The target was the ArnR1-like winged helix-turn-helix domain-containing protein from Archaeoglobales.

Target sequence: MQWIRILEFLWKRGESELKEIAKNIRVPEVVVKLEVERMKEKGFVNVDNEKVKISEKGLKELQKYVKRI

Starting nanobody, numbered sequentially along its chain: QVQLVESGGGLVQAGGSLKVSCAASGRTFSISYMAWFRQAPGKEREFVSGIFRSGSTFYADSVKGRFTISRDNTKNTVSLQMDSLKPEDTAVYYCAAEDLSGDLGIGAEGFDYWGQGTQVTVSS

All structures and binding changes here were computed by a predictive model, and none was measured.

## Variant 1: position 33

When it came to swapping Y to E at position 33, in the binder's CDR1, predicted binding got worse. An aromatic ring had given way to a negative charge, but neither version could be placed reliably on the target, so no contact explained the loss. The starting design remained the reference, meaning the best design up to that point.

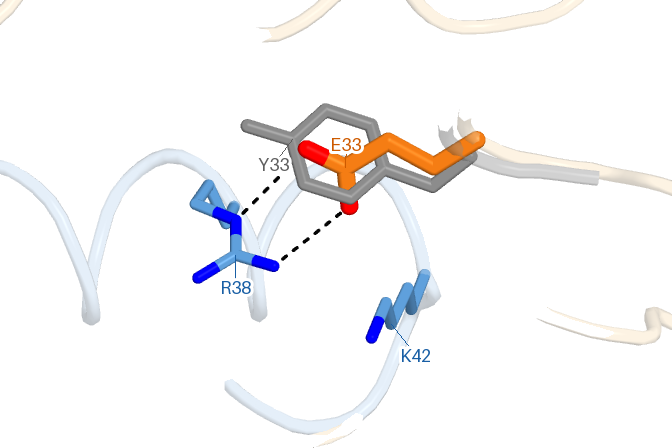
Y to E at position 33 near target R38 and K42, with the old binder laid onto the new pose, the old side chain gray, the new one orange and target residues blue. Here and below, any dashes link polar atoms that lie close in one sampled model; the text goes by what most predictions agree on, which may be fewer bonds.

## Variant 2: position 99

The swap evaluated was D to E at position 99, in CDR3, and the result was predicted to bind about as tightly as the reference. It kept the charge and added one methylene group. The binding geometry stayed uncertain, and the swap was not kept.

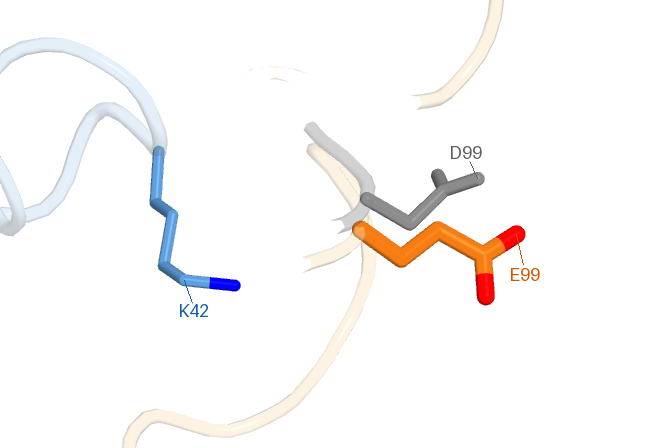
D to E at position 99, shown with target K42.

## Variant 3: positions 33 and 52

The variant with Y to F at position 33 in CDR1 and F to Y at position 52 in CDR2 was dropped, with weaker predicted binding. One ring lost a hydroxyl and the other gained one. With no trustworthy complex before or after, neither swap could be singled out.

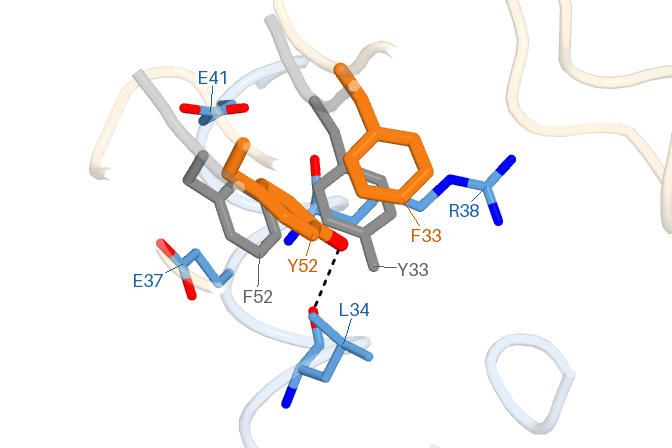
Y to F at position 33 and F to Y at position 52, shown with target L34, E37, R38 and E41.

## Variant 4: positions 103, 104 and 110

A CDR3 mutant with D to N at position 103, L to V at position 104 and G to Y at position 110 was expected to bind less avidly than the reference. It removed a charge, shortened a hydrophobic side chain and put a ring in place of a flexible glycine. Its placement was too uncertain to show which mattered, and all three were discarded.

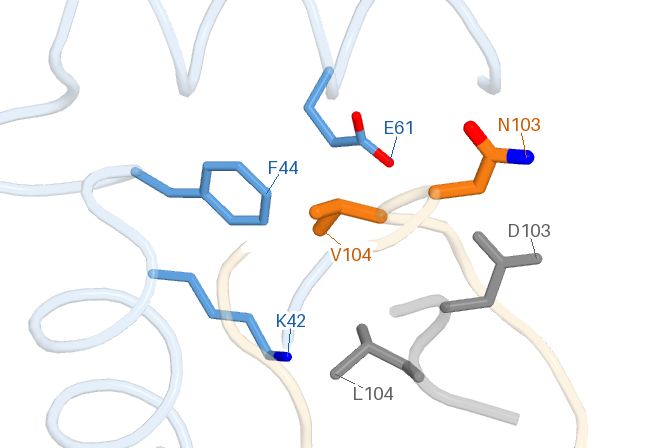
D to N at position 103 and L to V at position 104 near target K42, F44 and E61, with the old binder laid onto the new pose.

## Variant 5: positions 98 and 106

With E to R at position 98 and I to L at position 106, both in CDR3, predicted binding fell. The charge reversal was chemically more drastic than the exchange of hydrophobic isomers, but there were no dependable contacts to tie the loss to it. The reference stood.

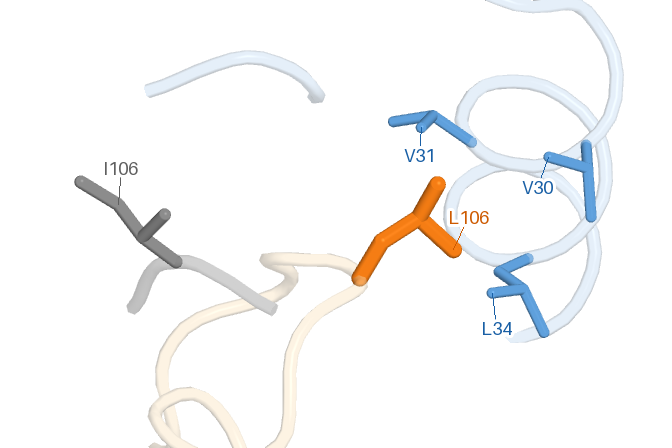
I to L at position 106 near target V30, V31 and L34, with the old binder laid onto the new pose.

## Variant 6: positions 33, 98 and 99

This variant combined Y to L at position 33 in CDR1 with E to Q at position 98 and D to T at position 99 in CDR3, and it was modelled as a looser binder than the reference. It gave up a ring and two adjacent negative charges. The model again found no convincing arrangement, leaving the cause open, and nothing was carried forward.

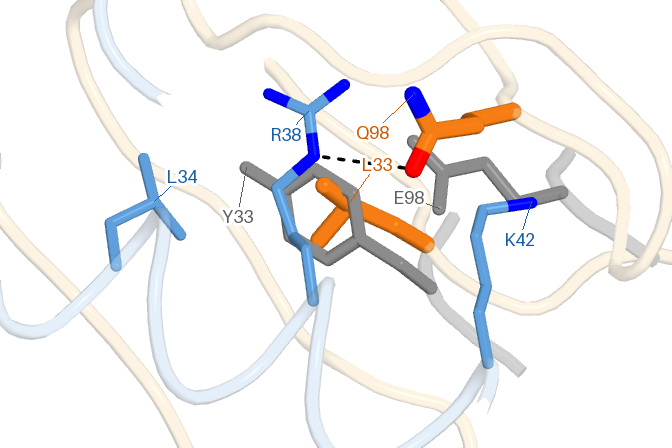
Y to L at position 33 and E to Q at position 98, shown with target L34, R38 and K42.

## Variant 7: position 103

The variant with D to S at position 103, in CDR3, brought neither gain nor loss in predicted binding. Trading the acid for a small neutral side chain was apparently not enough to settle the binder onto the target. The starting design stayed the reference.

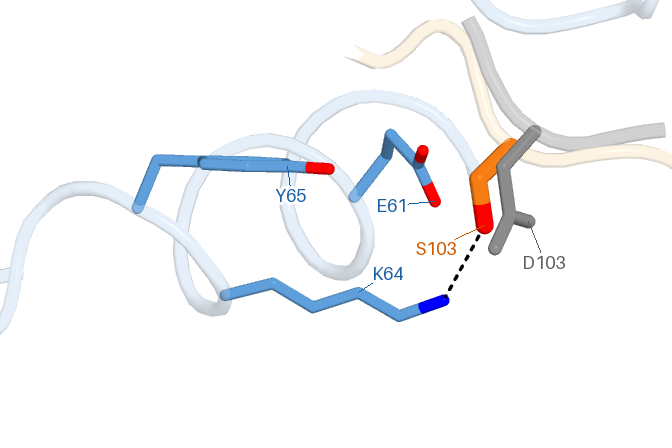
D to S at position 103, shown with target E61, K64 and Y65.

## Variant 8: positions 56 and 103

The mutant with S to M at position 56 in CDR2 and D to P at position 103 in CDR3 was expected to bind more avidly than the reference. A well-defined complex appeared for the first time. Binder M56 lay against K33 and E37 on a target helix, and the backbone of binder P103 formed a hydrogen bond with target K42.

Methionine can cover the hydrocarbon stems of charged residues better than serine can, and proline may have stiffened CDR3 in a useful shape. Their contributions could not be separated. Both were kept in the new reference.

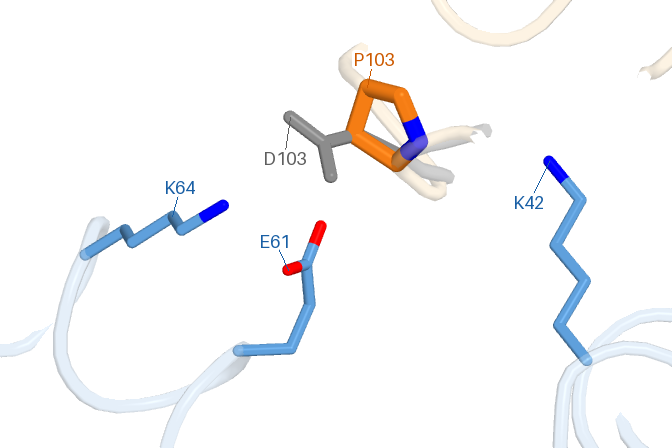
D to P at position 103, shown with target K42, E61 and K64.

## Variant 9: position 98

When it came to E to Q at position 98, in CDR3, predicted binding got far worse. In the reference, binder E98 had formed salt bridges with target R38 and K42 while resting against K42. With glutamine, the binder could no longer be placed with confidence.

Glutamine is nearly the same size as glutamate but neutral, so this lone swap pointed to a need for negative charge beside those two basic residues. The earlier losses with R or Q here fitted that reading, though they included other swaps. E98 was retained.

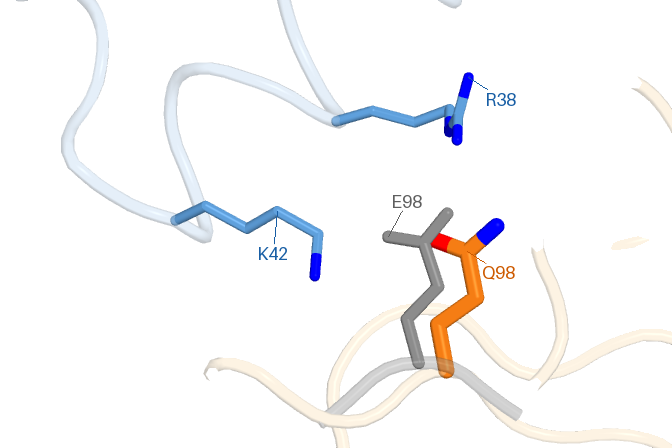
E to Q at position 98, shown with target R38 and K42.

## Variant 10: position 102

The swap under evaluation was G to Q at position 102, in CDR3, and it gave a tighter predicted binder, which became the reference. Binder G102 had only grazed target K42 and the loop residue F44, whereas Q102 made a backbone hydrogen bond to K42.

Elsewhere, binder F47 gained contact with target L34, binder L100 with target E41, and binder L104 with target K42, while binder E98 lost its salt bridge to K42. Since the new bond used the backbone, the gain probably reflected a reseated binder more than the chemistry of the glutamine side chain.

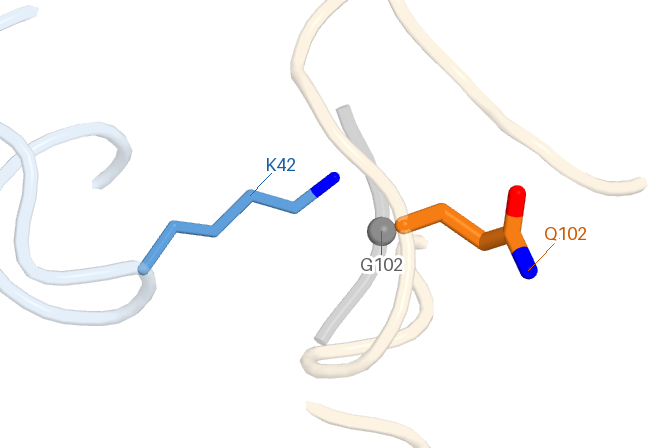
G to Q at position 102, shown with target K42.

## Variant 11: positions 100 and 104

The CDR3 variant with L to W at position 100 and L to R at position 104 was rejected, with far weaker predicted binding. Binder L100 had leaned on target E41, and binder L104 had nestled among target W3, M39, K42 and F44. After the swaps, no reliable complex remained.

Arginine would plausibly suit that largely hydrophobic patch poorly, especially beside a lysine. The bulky tryptophan could also have been responsible.

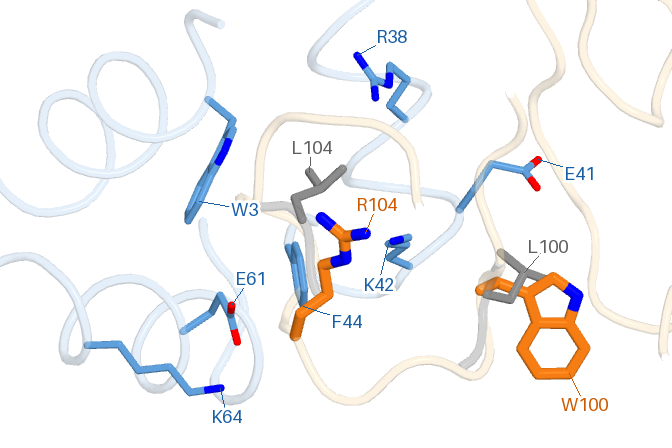
L to W at position 100 and L to R at position 104 near target W3, E41, K42 and F44, with the variant laid onto the earlier design's pose.

## Variant 12: positions 32 and 99

The mutant with S to K at position 32 in CDR1 and D to V at position 99 in CDR3 was expected to bind much less avidly than the reference. Binder S32 had brushed target E41, and the backbone of binder D99 had hydrogen-bonded to target K42. The variant's position on the target became uncertain.

Both swaps made the binder more positive, which may have been unwelcome near target R38 and K42, and branched valine may have altered the loop. Neither was kept.

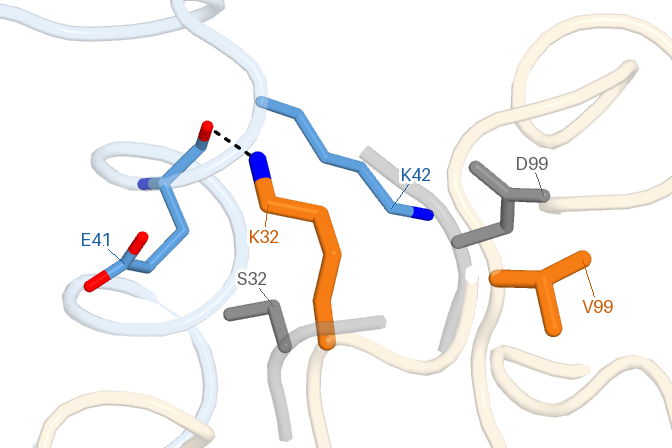
S to K at position 32 and D to V at position 99, shown with target E41 and K42.

## Variant 13: positions 52, 103 and 105

With F to R at position 52 in CDR2, plus P to D at position 103 and G to Y at position 105 in CDR3, predicted binding fell sharply. Binder F52 had spread across target L34, E37, R38 and E41. Binder P103 had made its backbone bond to target K42, and binder G105 had lightly met target M1 and W3.

The defined complex disappeared. Losing the ring, releasing the proline's constraint or crowding the glycine site could each have accounted for that. The reference was unchanged.

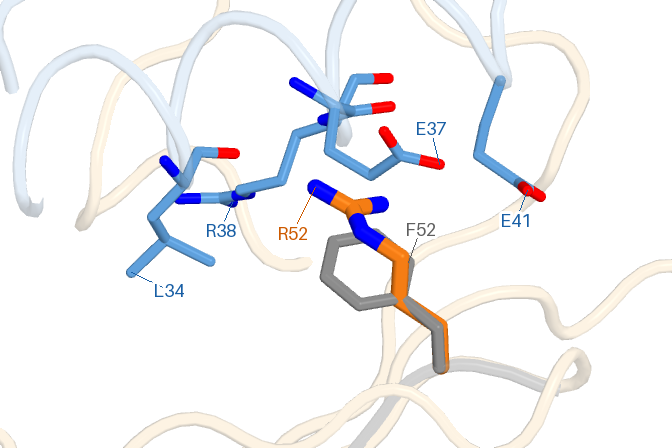
F to R at position 52 near target L34, E37, R38 and E41, with the variant laid onto the earlier design's pose.

## Variant 14: positions 33, 100 and 102

This variant carried Y to R at position 33 in CDR1, with L to S at position 100 and Q to G at position 102 in CDR3, and it was modelled as a far tighter binder than the reference. Binder Y33 had touched target L34 and R38, while R33 lay against R38 despite their like charges. Binder S100 only skimmed target E41, K42 and K57, where L100 had pressed on E41. The restored G102 kept the backbone bond to target K42, so that bond did not require glutamine.

CDR2 shifted its hold. Binder R53 and S54 gained backbone hydrogen bonds to target E41, and S54 also bonded to target E37. Binder F47 left target L34, and binder F58 left target V30 and K33. The contacts at the swapped sites did not explain the gain, which may have come from this resettling. All three swaps entered the new reference.

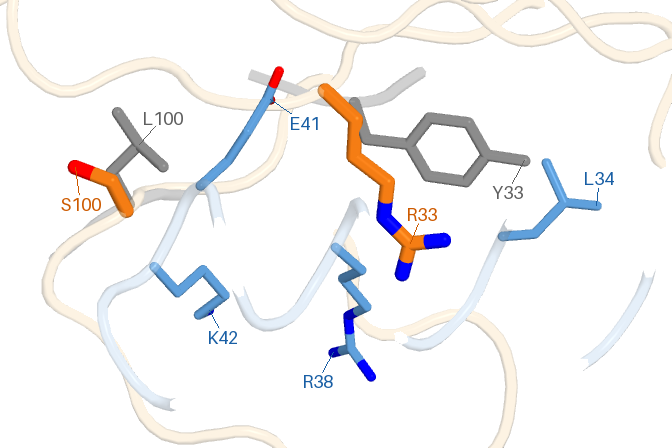
Y to R at position 33 and L to S at position 100, shown with target L34, R38, E41 and K42.

## Variant 15: positions 33, 102 and 104

The variant with R to W at position 33 in CDR1, and G to M at position 102 and L to W at position 104 in CDR3, was dropped for a large loss in predicted binding. In the reference, binder R33 had adjoined target R38, and binder G102 had bonded to target K42. Binder L104 had been surrounded by target W3, R38, M39, K42, F44 and E61, with backbone hydrogen bonds to R38 and E61.

The variant had no dependable placement. Tryptophan may have overfilled the leucine's pocket, though the other two swaps added bulk as well.

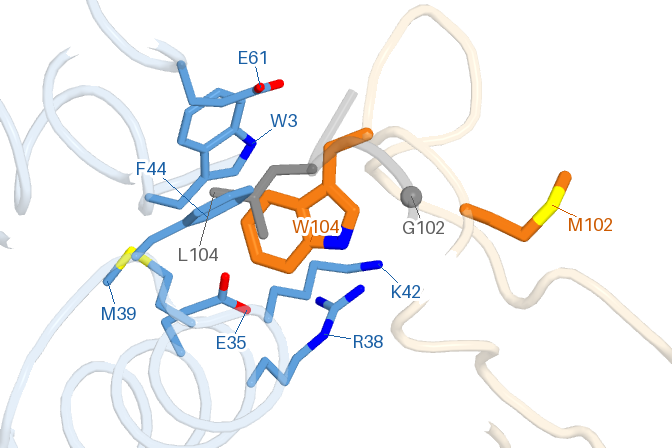
G to M at position 102 and L to W at position 104, shown with target W3, R38, M39, K42, F44 and E61.

## Variant 16: positions 106 and 108

The CDR3 mutant with I to G at position 106 and A to I at position 108 was expected to bind more avidly than the reference, and it took over that role. Binder I106 had rested on target Y65, whereas G106 made no consistent contact. Position 108 had no lasting contact before or after, and binder P103 lost its backbone bond to target K42.

The contacts therefore did not explain the improvement. An effect on the loop's own shape was possible but unproven.

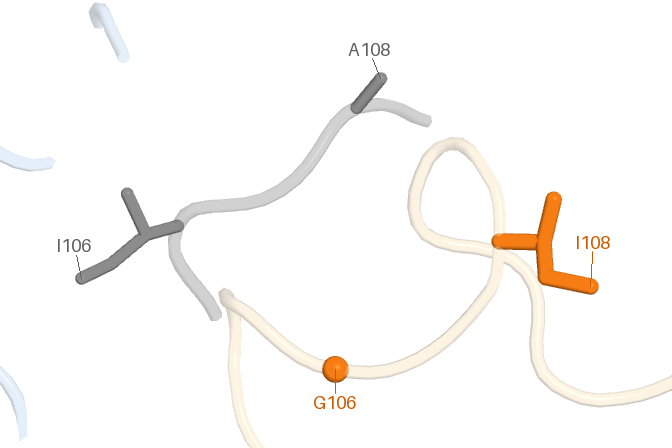
I to G at position 106 and A to I at position 108, with the old binder laid onto the new pose and no target residue close enough to draw.

## Variant 17: positions 52 and 100

When it came to F to I at position 52 in CDR2 and S to D at position 100 in CDR3, predicted binding got far worse. Binder F52 had covered target L34, E37, R38 and E41, and binder S100 had sat at the fringe of target E41, K42 and K57. The model could not place the variant reliably.

Isoleucine lacks the ring's broad face, and aspartate may have been repelled by target E41. Either could have caused the loss, and neither was kept.

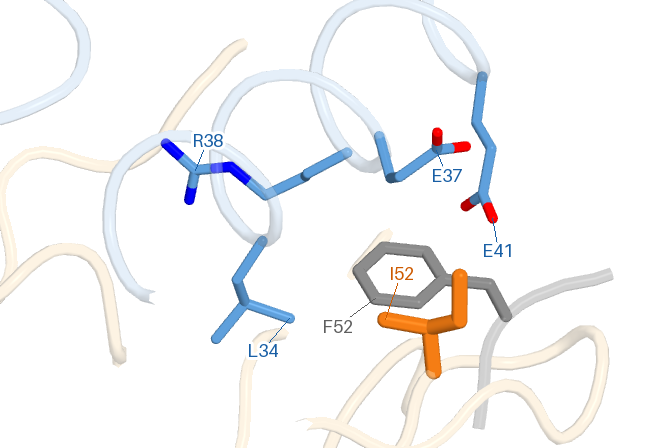
F to I at position 52, shown with target L34, E37, R38 and E41.

## Variant 18: positions 99 and 104

The swaps evaluated were D to T at position 99 and L to V at position 104, both in CDR3, and the result was a much looser predicted binder than the reference. Binder T99 preserved the backbone bond that D99 had made to target K42. Binder V104 still touched target W3, K42 and F44 and kept the backbone bond to R38. It lost the leucine's packing against target R38, M39 and E61, along with the backbone bond to E61.

Valine was probably too short to fill the pocket, although removing the charge at position 99 may have contributed. Both swaps were discarded.

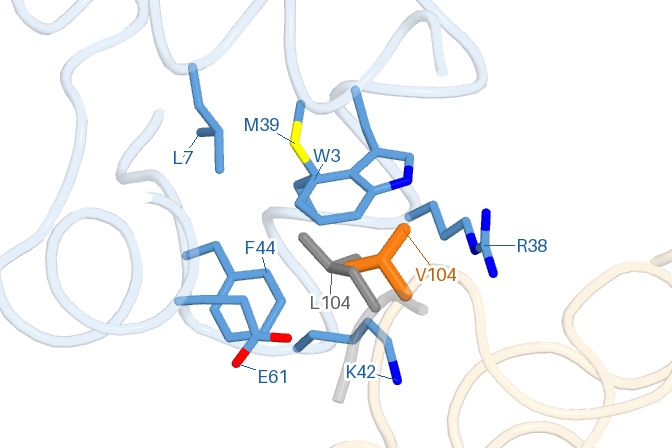
L to V at position 104, shown with target W3, R38, M39, K42, F44 and E61.

## The design and its target

The best design overall was variant 16, predicted to bind far better than the start and with a confidently modelled interface. It carried R33, M56, S100, P103, G106 and I108, with position 102 back at its original glycine.

Final sequence: QVQLVESGGGLVQAGGSLKVSCAASGRTFSISRMAWFRQAPGKEREFVSGIFRSGMTFYADSVKGRFTISRDNTKNTVSLQMDSLKPEDTAVYYCAAEDSSGPLGGGIEGFDYWGQGTQVTVSS

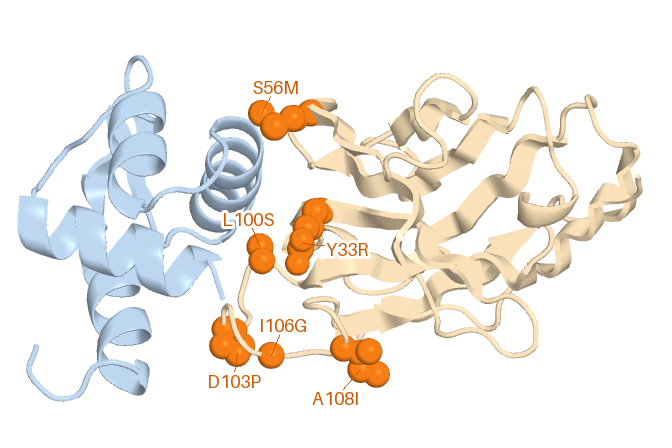
The whole final complex, with the target pale blue, the binder pale orange and side chains that differ from the start as orange spheres.

The predictions favored a binder centered on the target helix running from K33 to K42. The clearest requirement was a negative charge at binder position 98, where glutamate formed salt bridges with both target R38 and K42 in the final complex. Backbone hydrogen bonds from binder D99 and G102 also held K42.

At binder position 104, the predictions favored a medium-sized hydrophobic side chain, with leucine filling the pocket lined by target W3, M39 and F44 and bonding through its backbone to R38 and E61. In CDR2, they favored the flat ring of F52 across target L34, E37, R38 and E41. Binder M56 covered target K33 and E37, binder F58 met target L34, and binder R53 and S54 supplied hydrogen bonds to the helix's acidic residues. Binder R33, S100 and P103 arrived in improving combinations, but their individual value was not established.

The main thing to avoid was removing the charge at binder position 98. The predictions also disfavored variants with V, W or R at position 104, or with Y, R or I at position 52, although those swaps always came alongside others.